# A nanobody meets a DUF1858 protein, one side chain at a time

The starting design was a 123-residue nanobody set against the helices and loops of a DUF1858 domain-containing protein from a Syntrophomonadaceae bacterium. Every structure and binding effect described here was predicted by computer rather than measured.

Target sequence: MTIITPGMSLLQIVELSPQSEEVFHQYDAEAGCCILCNNLFDSLEEVAKIYSLDLNQILAKLKGLDHTMEG

Starting nanobody: QVQLVESGGGLVQAGGSLRLSCAASGSITNIHSMGWYRQAPGKERELVAAINIGGRTLYADSVKGRFTISRDNAKNTVYLQMNSLKPEDTAVYYCNFYTFPPVGGRMRMFAYWGKGTPVTVSS

Co-folded model of the target and the binder:
């Protein structure tokens, strides 16, 4: 089980859960940019504030990767 | 073919210092970050320190205040100054660069890794 918290950097998150790269790309259109490219060292909660994203929704998607990323 | 080459590892007494260096053997463009990771036997690899193109740094809590990451922008070289070394710093240290090449119309995260340089801190 992967433990992802809002204080973790995007770098930490993608290294713990490589499939999270795809989750972040789902938000690129809403953000208007490549979130990972621009915010790799920022915390998840910082990223949510910068782009006005739903932090709880992102966390739910990231935490669900262990179960729902079955091919 | 690009390879990352680490140097500067070795055996040192607790309280001592080492300076690690890492350079690419070829040309890498648009490096977004450079970093150092370490892996002790029986443990997972962990981030030690990272630095981005703007000079912003990240450090693991366990090394903060003791280790300093830096880069030479002209040479695509990253350094790790390790001071006040402790036995728990004993590990193989790996250099890493991240790039984001365009692949299929989107930016994809791509990693370059070195082969690692062992560091042993004796008590």
């Amino acid at each position: 089980m992967t433990i992802i918290t809002p204080g973790m950097s995007l770098l930490q998150i993608v290294e713990l859960s490589p499939q999270s790269e795809e989750v972040f790309h789902q938000y690129d259109a809403e953000a208007g940019c490549c979130i990972l490219c621009n915010n790799l060292f920022d915390s998840l909660e910082e990223v949510a504030k910068i782009y006005s994203l739903d932090l709880n929704q992102i966390l739910a998607k990231l935490k669900g990767l262990d179960h729902t990323m079955e091919g | 073919q690009v390879q990352l080459v680490e140097s500067g590892g070795g055996l040192v007494q607790a309280g001592g210092s080492l300076r690690l260096s890492c350079a690419a053997s070829g040309s890498i463009t648009n490096i977004h970050s450079m970093g150092w990771y370490r892996q002790a036997p029986g443990k997972e690899r962990e981030l030690v320190a990272a630095i981005n193109i703007g000079g912003r740094t990240l450090y693991a809590d366990s090394v903060k205040g003791r280790f300093t990451i830096s880069r030479d922008n002209a040479k695509n070289t990253v350094y790790l100054q390790m001071n006040s070394l402790k036995p728990e710093d004993t590990a193989v240290y790996y250099c890493n660069f991240y790039t984001f090449p365009p692949v299929g119309g989107r930016m994809r995260m791509f990693a370059y890794w070195g082969k690692g340089t062992p560091v042993t801190v004796s008590s």

Residues are numbered sequentially along each chain, without an antibody scheme. The binder surrounded the target's Phe41 with Ser33 from CDR1 and Ala50, Asn52, Arg56 and Leu58 from CDR2. Its framework Tyr37 and CDR3 Tyr98 both hydrogen-bonded to target Glu15. Further along CDR3, Phe100 lay against target Leu36, Cys37 and Leu40, while residues 106 to 109 reached the target helix carrying Glu21 and His25.

Each mutant below carried a single mutation and was compared with its parent, the best design up to that point.

## Around the target's Phe41 and Glu15

Binder Leu58, which rested against target Phe41, was changed to Ile. Predicted binding went up, and this mutant became the parent. Ile58 touched the same ring, so the contacts do not explain the gain, though branching nearer the backbone may suit this site.

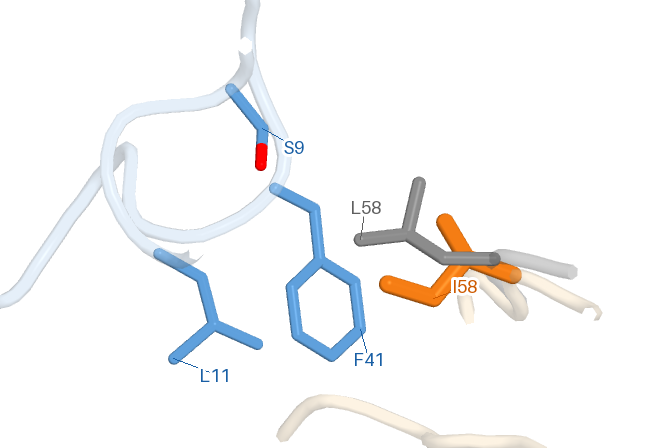
Leu58 to Ile beside target Ser9, Leu11 and Phe41, with the old side chain in gray, the new one in orange and target residues in blue. These views use one predicted model apiece and draw its polar contacts as dashes; the text counts only contacts that most of the models share.

Binder Tyr98 leaned on target Leu11 as well as bonding to Glu15. The Tyr98 to Lys mutant was predicted to bind less strongly and was set aside. Lysine kept the Leu11 contact and formed a salt bridge with Glu15, while binder Met109 lost touch with target Leu40. A flexible, charged chain was apparently no substitute for a rigid ring tipped with a hydroxyl.

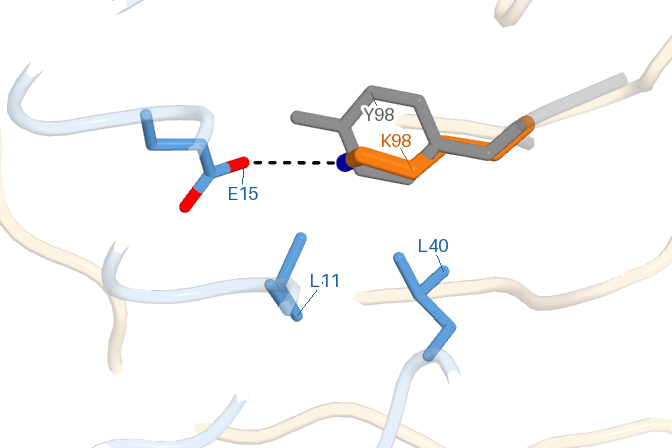
Tyr98 to Lys, with target Leu11, Glu15 and Leu40.

In CDR2, Asn52 sat against target Phe41. Relative to the parent, Asn52 to Arg made the nanobody a poorer predicted binder. Arginine stayed on Phe41 and hydrogen-bonded to the target backbone at Cys37 and Asn38, but binder Arg56 came away from the Phe41 ring. Disturbing that neighbor may have cost more than the new bonds returned.

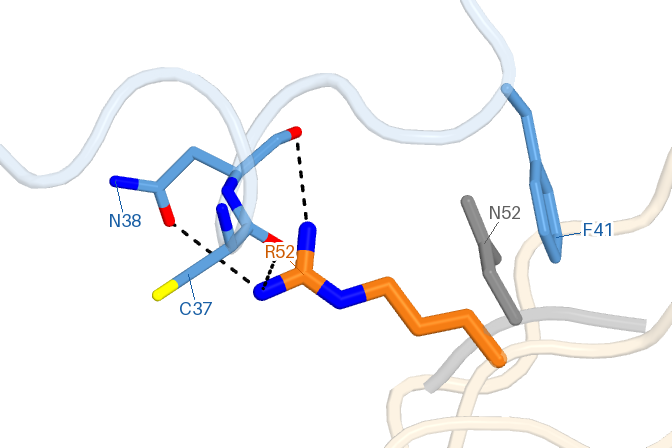
Asn52 to Arg, with target Cys37, Asn38 and Phe41.

Tyr98 to His put a smaller ring where the binder met target Leu11 and Glu15. The modelled interaction suffered badly. Histidine only grazed those residues, probably for lack of reach. Binder His32 gained contact with target Leu40 and a hydrogen bond to the Cys37 backbone, but these did not compensate.

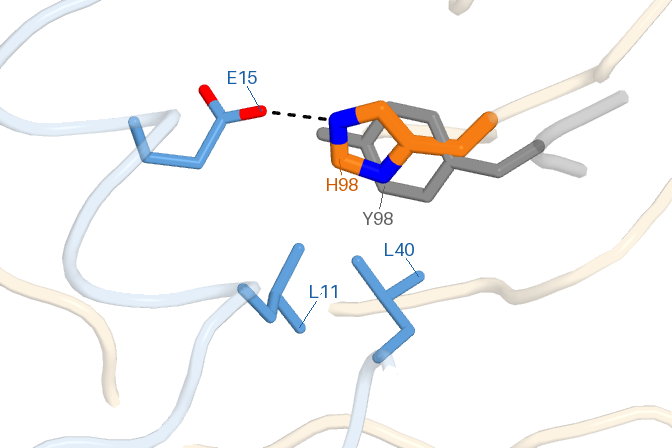
Tyr98 to His, with target Leu11, Glu15 and Leu40.

Tyr98 to Asn offered the same target pair, Leu11 and Glu15, a short polar amide. This mutation weakened computed binding. Asparagine merely brushed target Leu11 and Leu40 and made no bond to Glu15, suggesting that a polar group was of little use without the length to deliver it.

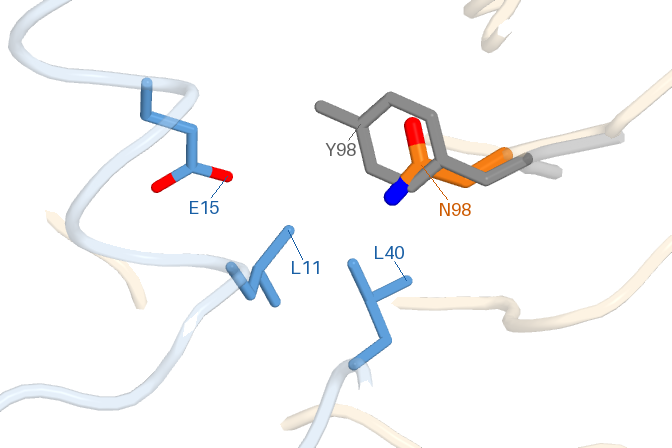
Tyr98 to Asn, with target Leu11, Glu15 and Leu40.

Binder Asn52, on the flank of target Phe41, was next changed to Ile. Predicted binding went down. Isoleucine still touched Phe41, and binder Leu47 and Tyr98 joined it there, but Arg56 left the ring and Tyr37 lost its hold on target Glu15. The branched side chain seems to have unsettled the surrounding interface.

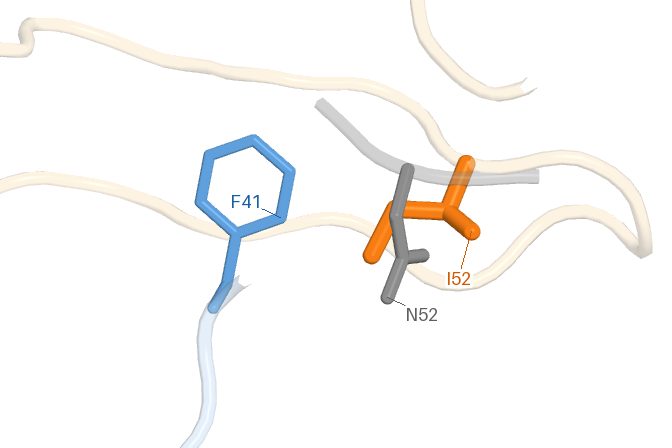
Asn52 to Ile, with target Phe41.

Tyr98 to Phe removed only the hydroxyl from the binder residue spanning target Leu11 and Glu15. This mutant was expected to bind far less strongly. The ring still met Leu11, but the hydrogen bond was gone, which points to the hydroxyl's bond with Glu15 as a major part of tyrosine's value.

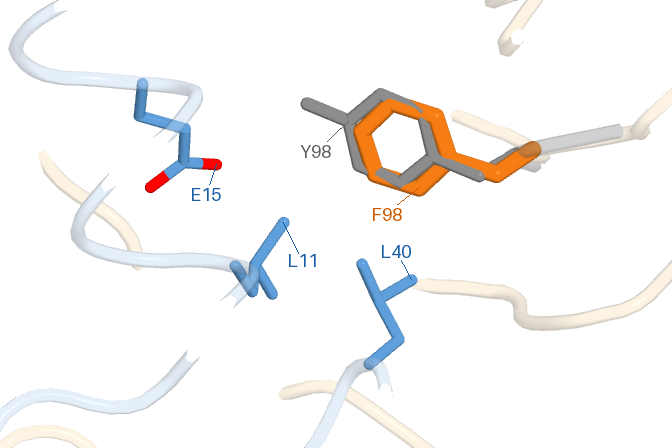
Tyr98 to Phe, with target Leu11, Glu15 and Leu40.

## Along the target from Cys34 to Phe41

In CDR1, His32 lay against target Cys37. Compared with the parent, which still carried only Ile58, His32 to Leu gave a roughly equivalent predicted binder and was not kept. Leucine touched both Cys37 and Leu40 on the target. Meanwhile, binder Phe100 traded target Leu40 for Cys34, and binder Met107 lifted off Cys34 and Cys37, so gains and losses may have cancelled.

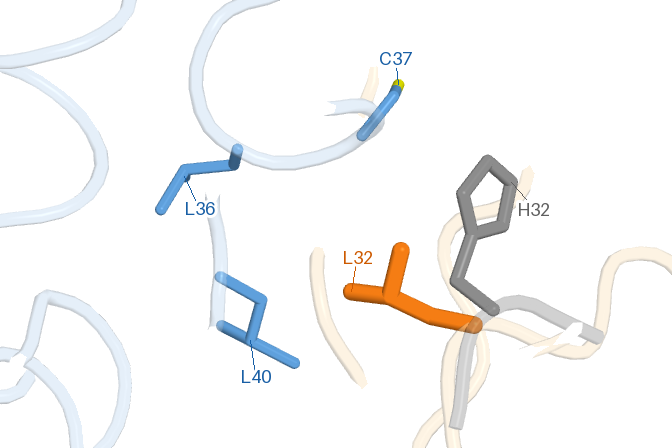
His32 to Leu, with target Leu36, Cys37 and Leu40.

Binder Ile58, in contact with target Phe41, was changed to Thr. The computed interaction suffered. Threonine hardly reached the ring, and the binder shifted: Leu47 and Tyr98 moved onto Phe41, Asn52 left it to bond with the backbone of target Asn38, and Tyr37 let go of target Glu15. Since threonine branches as isoleucine does, hydrophobic bulk probably mattered alongside shape.

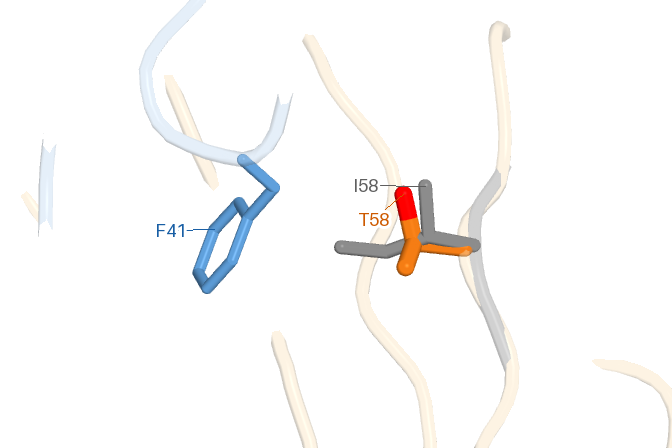
Ile58 to Thr beside target Phe41, with the old binder laid onto the new pose.

Binder Met107 rested its side chain on target Cys34 and Cys37, while its backbone hydrogen-bonded to target His25. Met107 to Gln left predicted binding about as it was, and the parent kept methionine. Glutamine reproduced all of those contacts, plausibly because it is similar in length and the hydrogen bond needed no particular side chain.

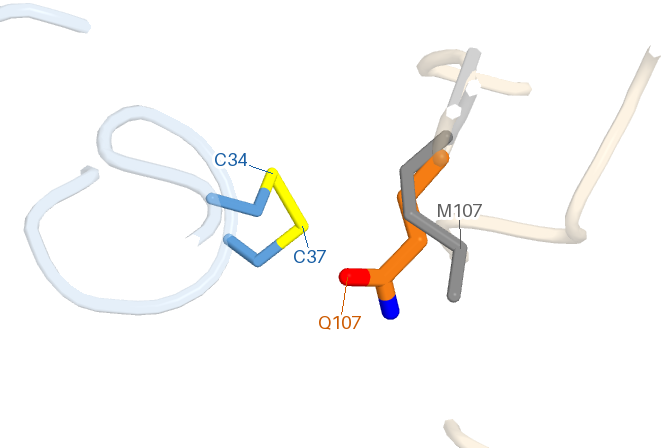
Met107 to Gln, with target Cys34 and Cys37.

## CDR3 and the target's Glu21 helix

Binder Arg108, which only skimmed target Glu21, was changed to Lys. Predicted binding rose, and Lys108 joined Ile58 in the parent. Lysine formed a salt bridge with Glu21, although binder Met109 lost contact with target Leu40. Both side chains are positive, so the gain likely came from where the charge was placed.

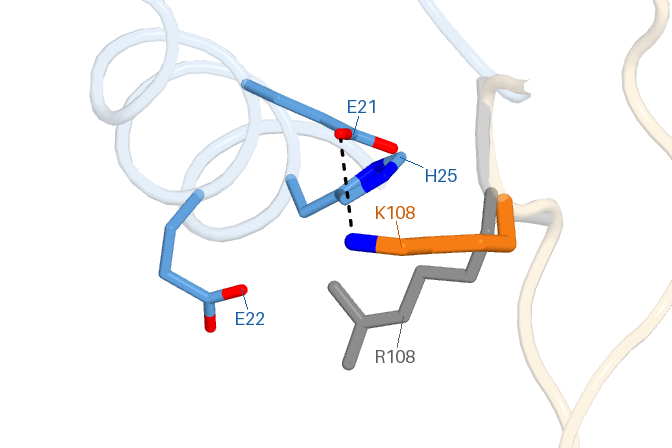
Arg108 to Lys, with target Glu21, Glu22 and His25.

Next door, binder Met109 touched target Val14 and bonded through its backbone to Glu21. The Met109 to Leu mutant was predicted to bind less strongly. Leucine kept both interactions, leaving no clear cause in the contacts. Methionine's slender, flexible chain may simply have fitted better.

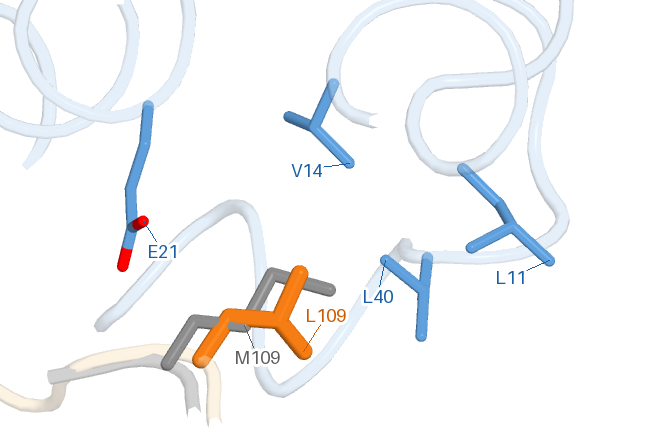
Met109 to Leu, with target Leu11, Val14, Glu21 and Leu40.

In this parent, binder Arg106 lay against target His25 and formed a salt bridge with Glu22. Arg106 to Tyr made an about equally good binder in the prediction and was not carried forward. Tyrosine kept the His25 contact without the salt bridge, suggesting that the charge pair added little or that the ring made up for it.

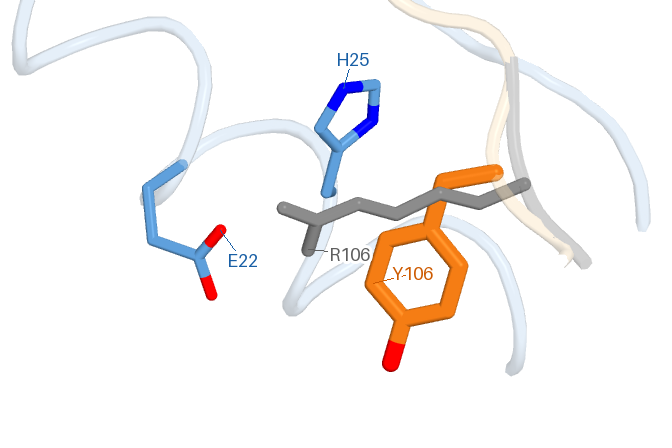
Arg106 to Tyr, with target Glu22 and His25.

## The target's Leu11, Glu15 and Phe41 surface

Tyr98 to Lys was tried again, now in the Lys108 parent, where the tyrosine lay against target Leu11 and Glu15 and hydrogen-bonded to the latter. The modelled interaction suffered severely. Lysine again touched Leu11 and paired with Glu15. Burying charges carries a cost in lost water contacts, which may be why the salt bridge could not replace tyrosine's neutral bond.

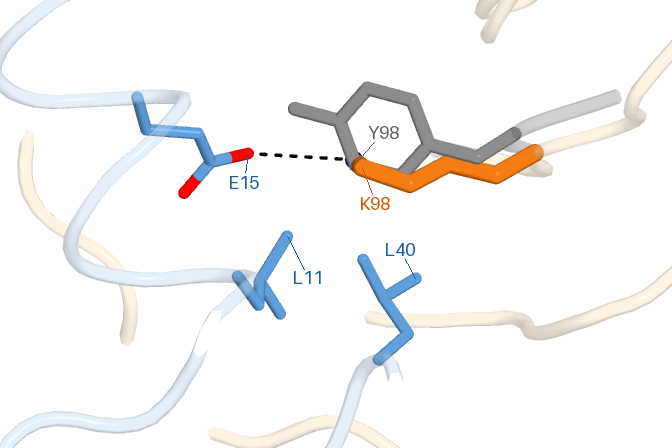
Tyr98 to Lys in the Lys108 parent, with target Leu11, Glu15 and Leu40.

Asn52 to Arg was also repeated in this parent, where the asparagine still touched target Phe41. The mutation greatly weakened predicted binding. Arginine bonded to the backbone of target Asn38, but neither it nor binder Arg56 rested on Phe41. Binder Leu47 moved onto that ring, and Tyr37 sat less closely against target Glu15. Position 52 again seemed to have trouble housing a larger residue.

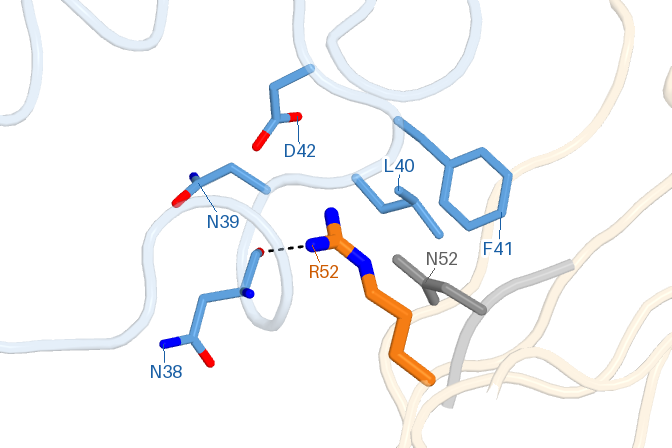
Asn52 to Arg in the Lys108 parent, with target Asn38, Asn39, Leu40, Phe41 and Asp42.

In CDR1, Ser33, a small residue touching target Phe41, was changed to Met. Computed binding went up, and Met33 was added to the parent. Methionine kept Phe41 and extended to target Leu11 and Leu40, probably filling hydrophobic space that serine had left open.

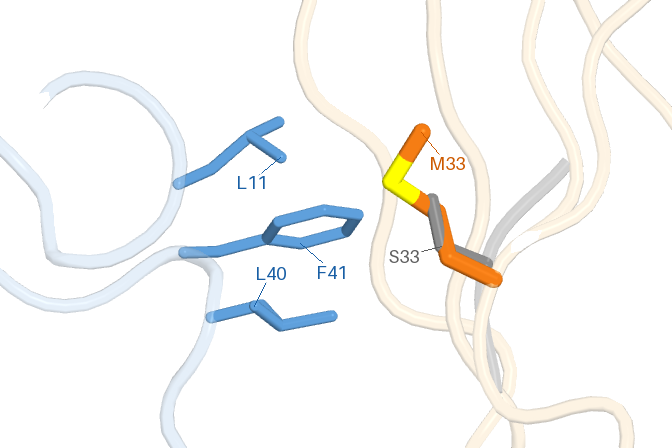
Ser33 to Met, with target Leu11, Leu40 and Phe41.

Binder Ala50 presented just a methyl group to target Phe41. The Ala50 to Trp mutant was predicted to bind much less strongly. Tryptophan reached target Leu11 as well as Phe41, and binder Tyr98 and Met109 picked up target Leu40. However, binder Met33 lost Leu11 and Tyr37 lost Glu15 altogether, so the large ring likely crowded an already occupied space.

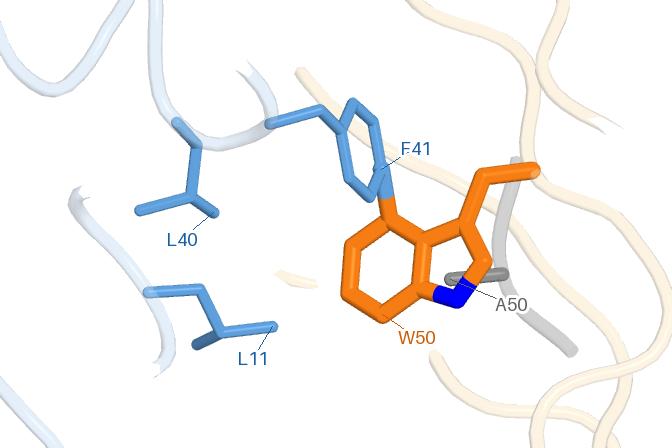
Ala50 to Trp, with target Leu11, Leu40 and Phe41.

Binder Ile58, still against target Phe41, was changed to Pro. Relative to the parent, this made a far poorer predicted binder. Proline also touched Phe41, so the contacts do not account for the drop. Its constrained backbone and missing amide hydrogen may have strained this part of CDR2.

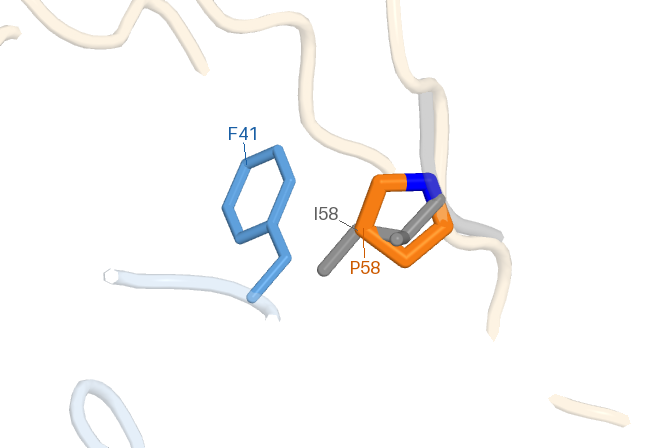
Ile58 to Pro, with target Phe41.

## The interface as a whole

The best design combined Leu58 to Ile, Arg108 to Lys and Ser33 to Met. It was predicted to bind far better than the starting nanobody, and its interface was modelled with confidence.

Final nanobody: QVQLVESGGGLVQAGGSLRLSCAASGSITNIHMMGWYRQAPGKERELVAAINIGGRTIYADSVKGRFTISRDNAKNTVYLQMNSLKPEDTAVYYCNFYTFPPVGGRMKMFAYWGKGTPVTVSS

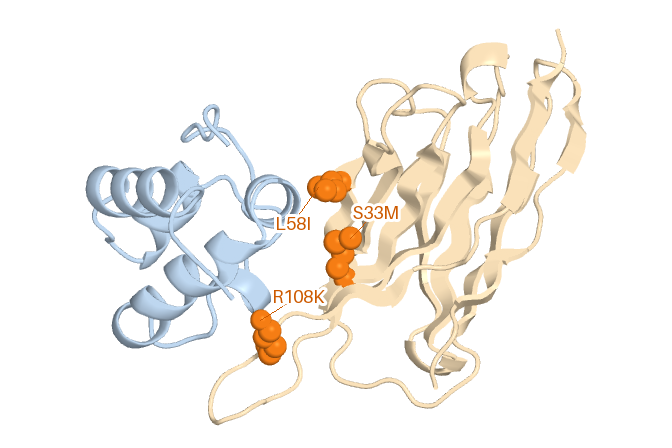
The final complex, with the target in pale blue, the binder in pale orange and the changed side chains Met33, Ile58 and Lys108 as orange spheres.

The predictions favored a close hydrophobic fit around the target's Phe41, Leu11 and Leu40. On the binder, that meant a long, flexible methionine at 33, a small alanine at 50, a compact asparagine at 52 and isoleucine at 58. Binder Phe100 and Arg56, the latter paired with target Asp42, completed this region but were never varied.

At target Glu15, the predictions favored tyrosine at binder position 98 over every replacement tried, with Tyr37 bonding to the same glutamate. Along the Glu21 helix, they preferred lysine at binder position 108 for its salt bridge and methionine at 109 against target Val14. Binder positions 32, 106 and 107 each tolerated the one substitution tested.

The changes to avoid, by these predictions, were replacing Tyr98, enlarging residues 50 or 52, and putting threonine or proline at 58. Added contacts around target Phe41 tended not to pay when they displaced existing ones, particularly those between binder Tyr37 and target Glu15.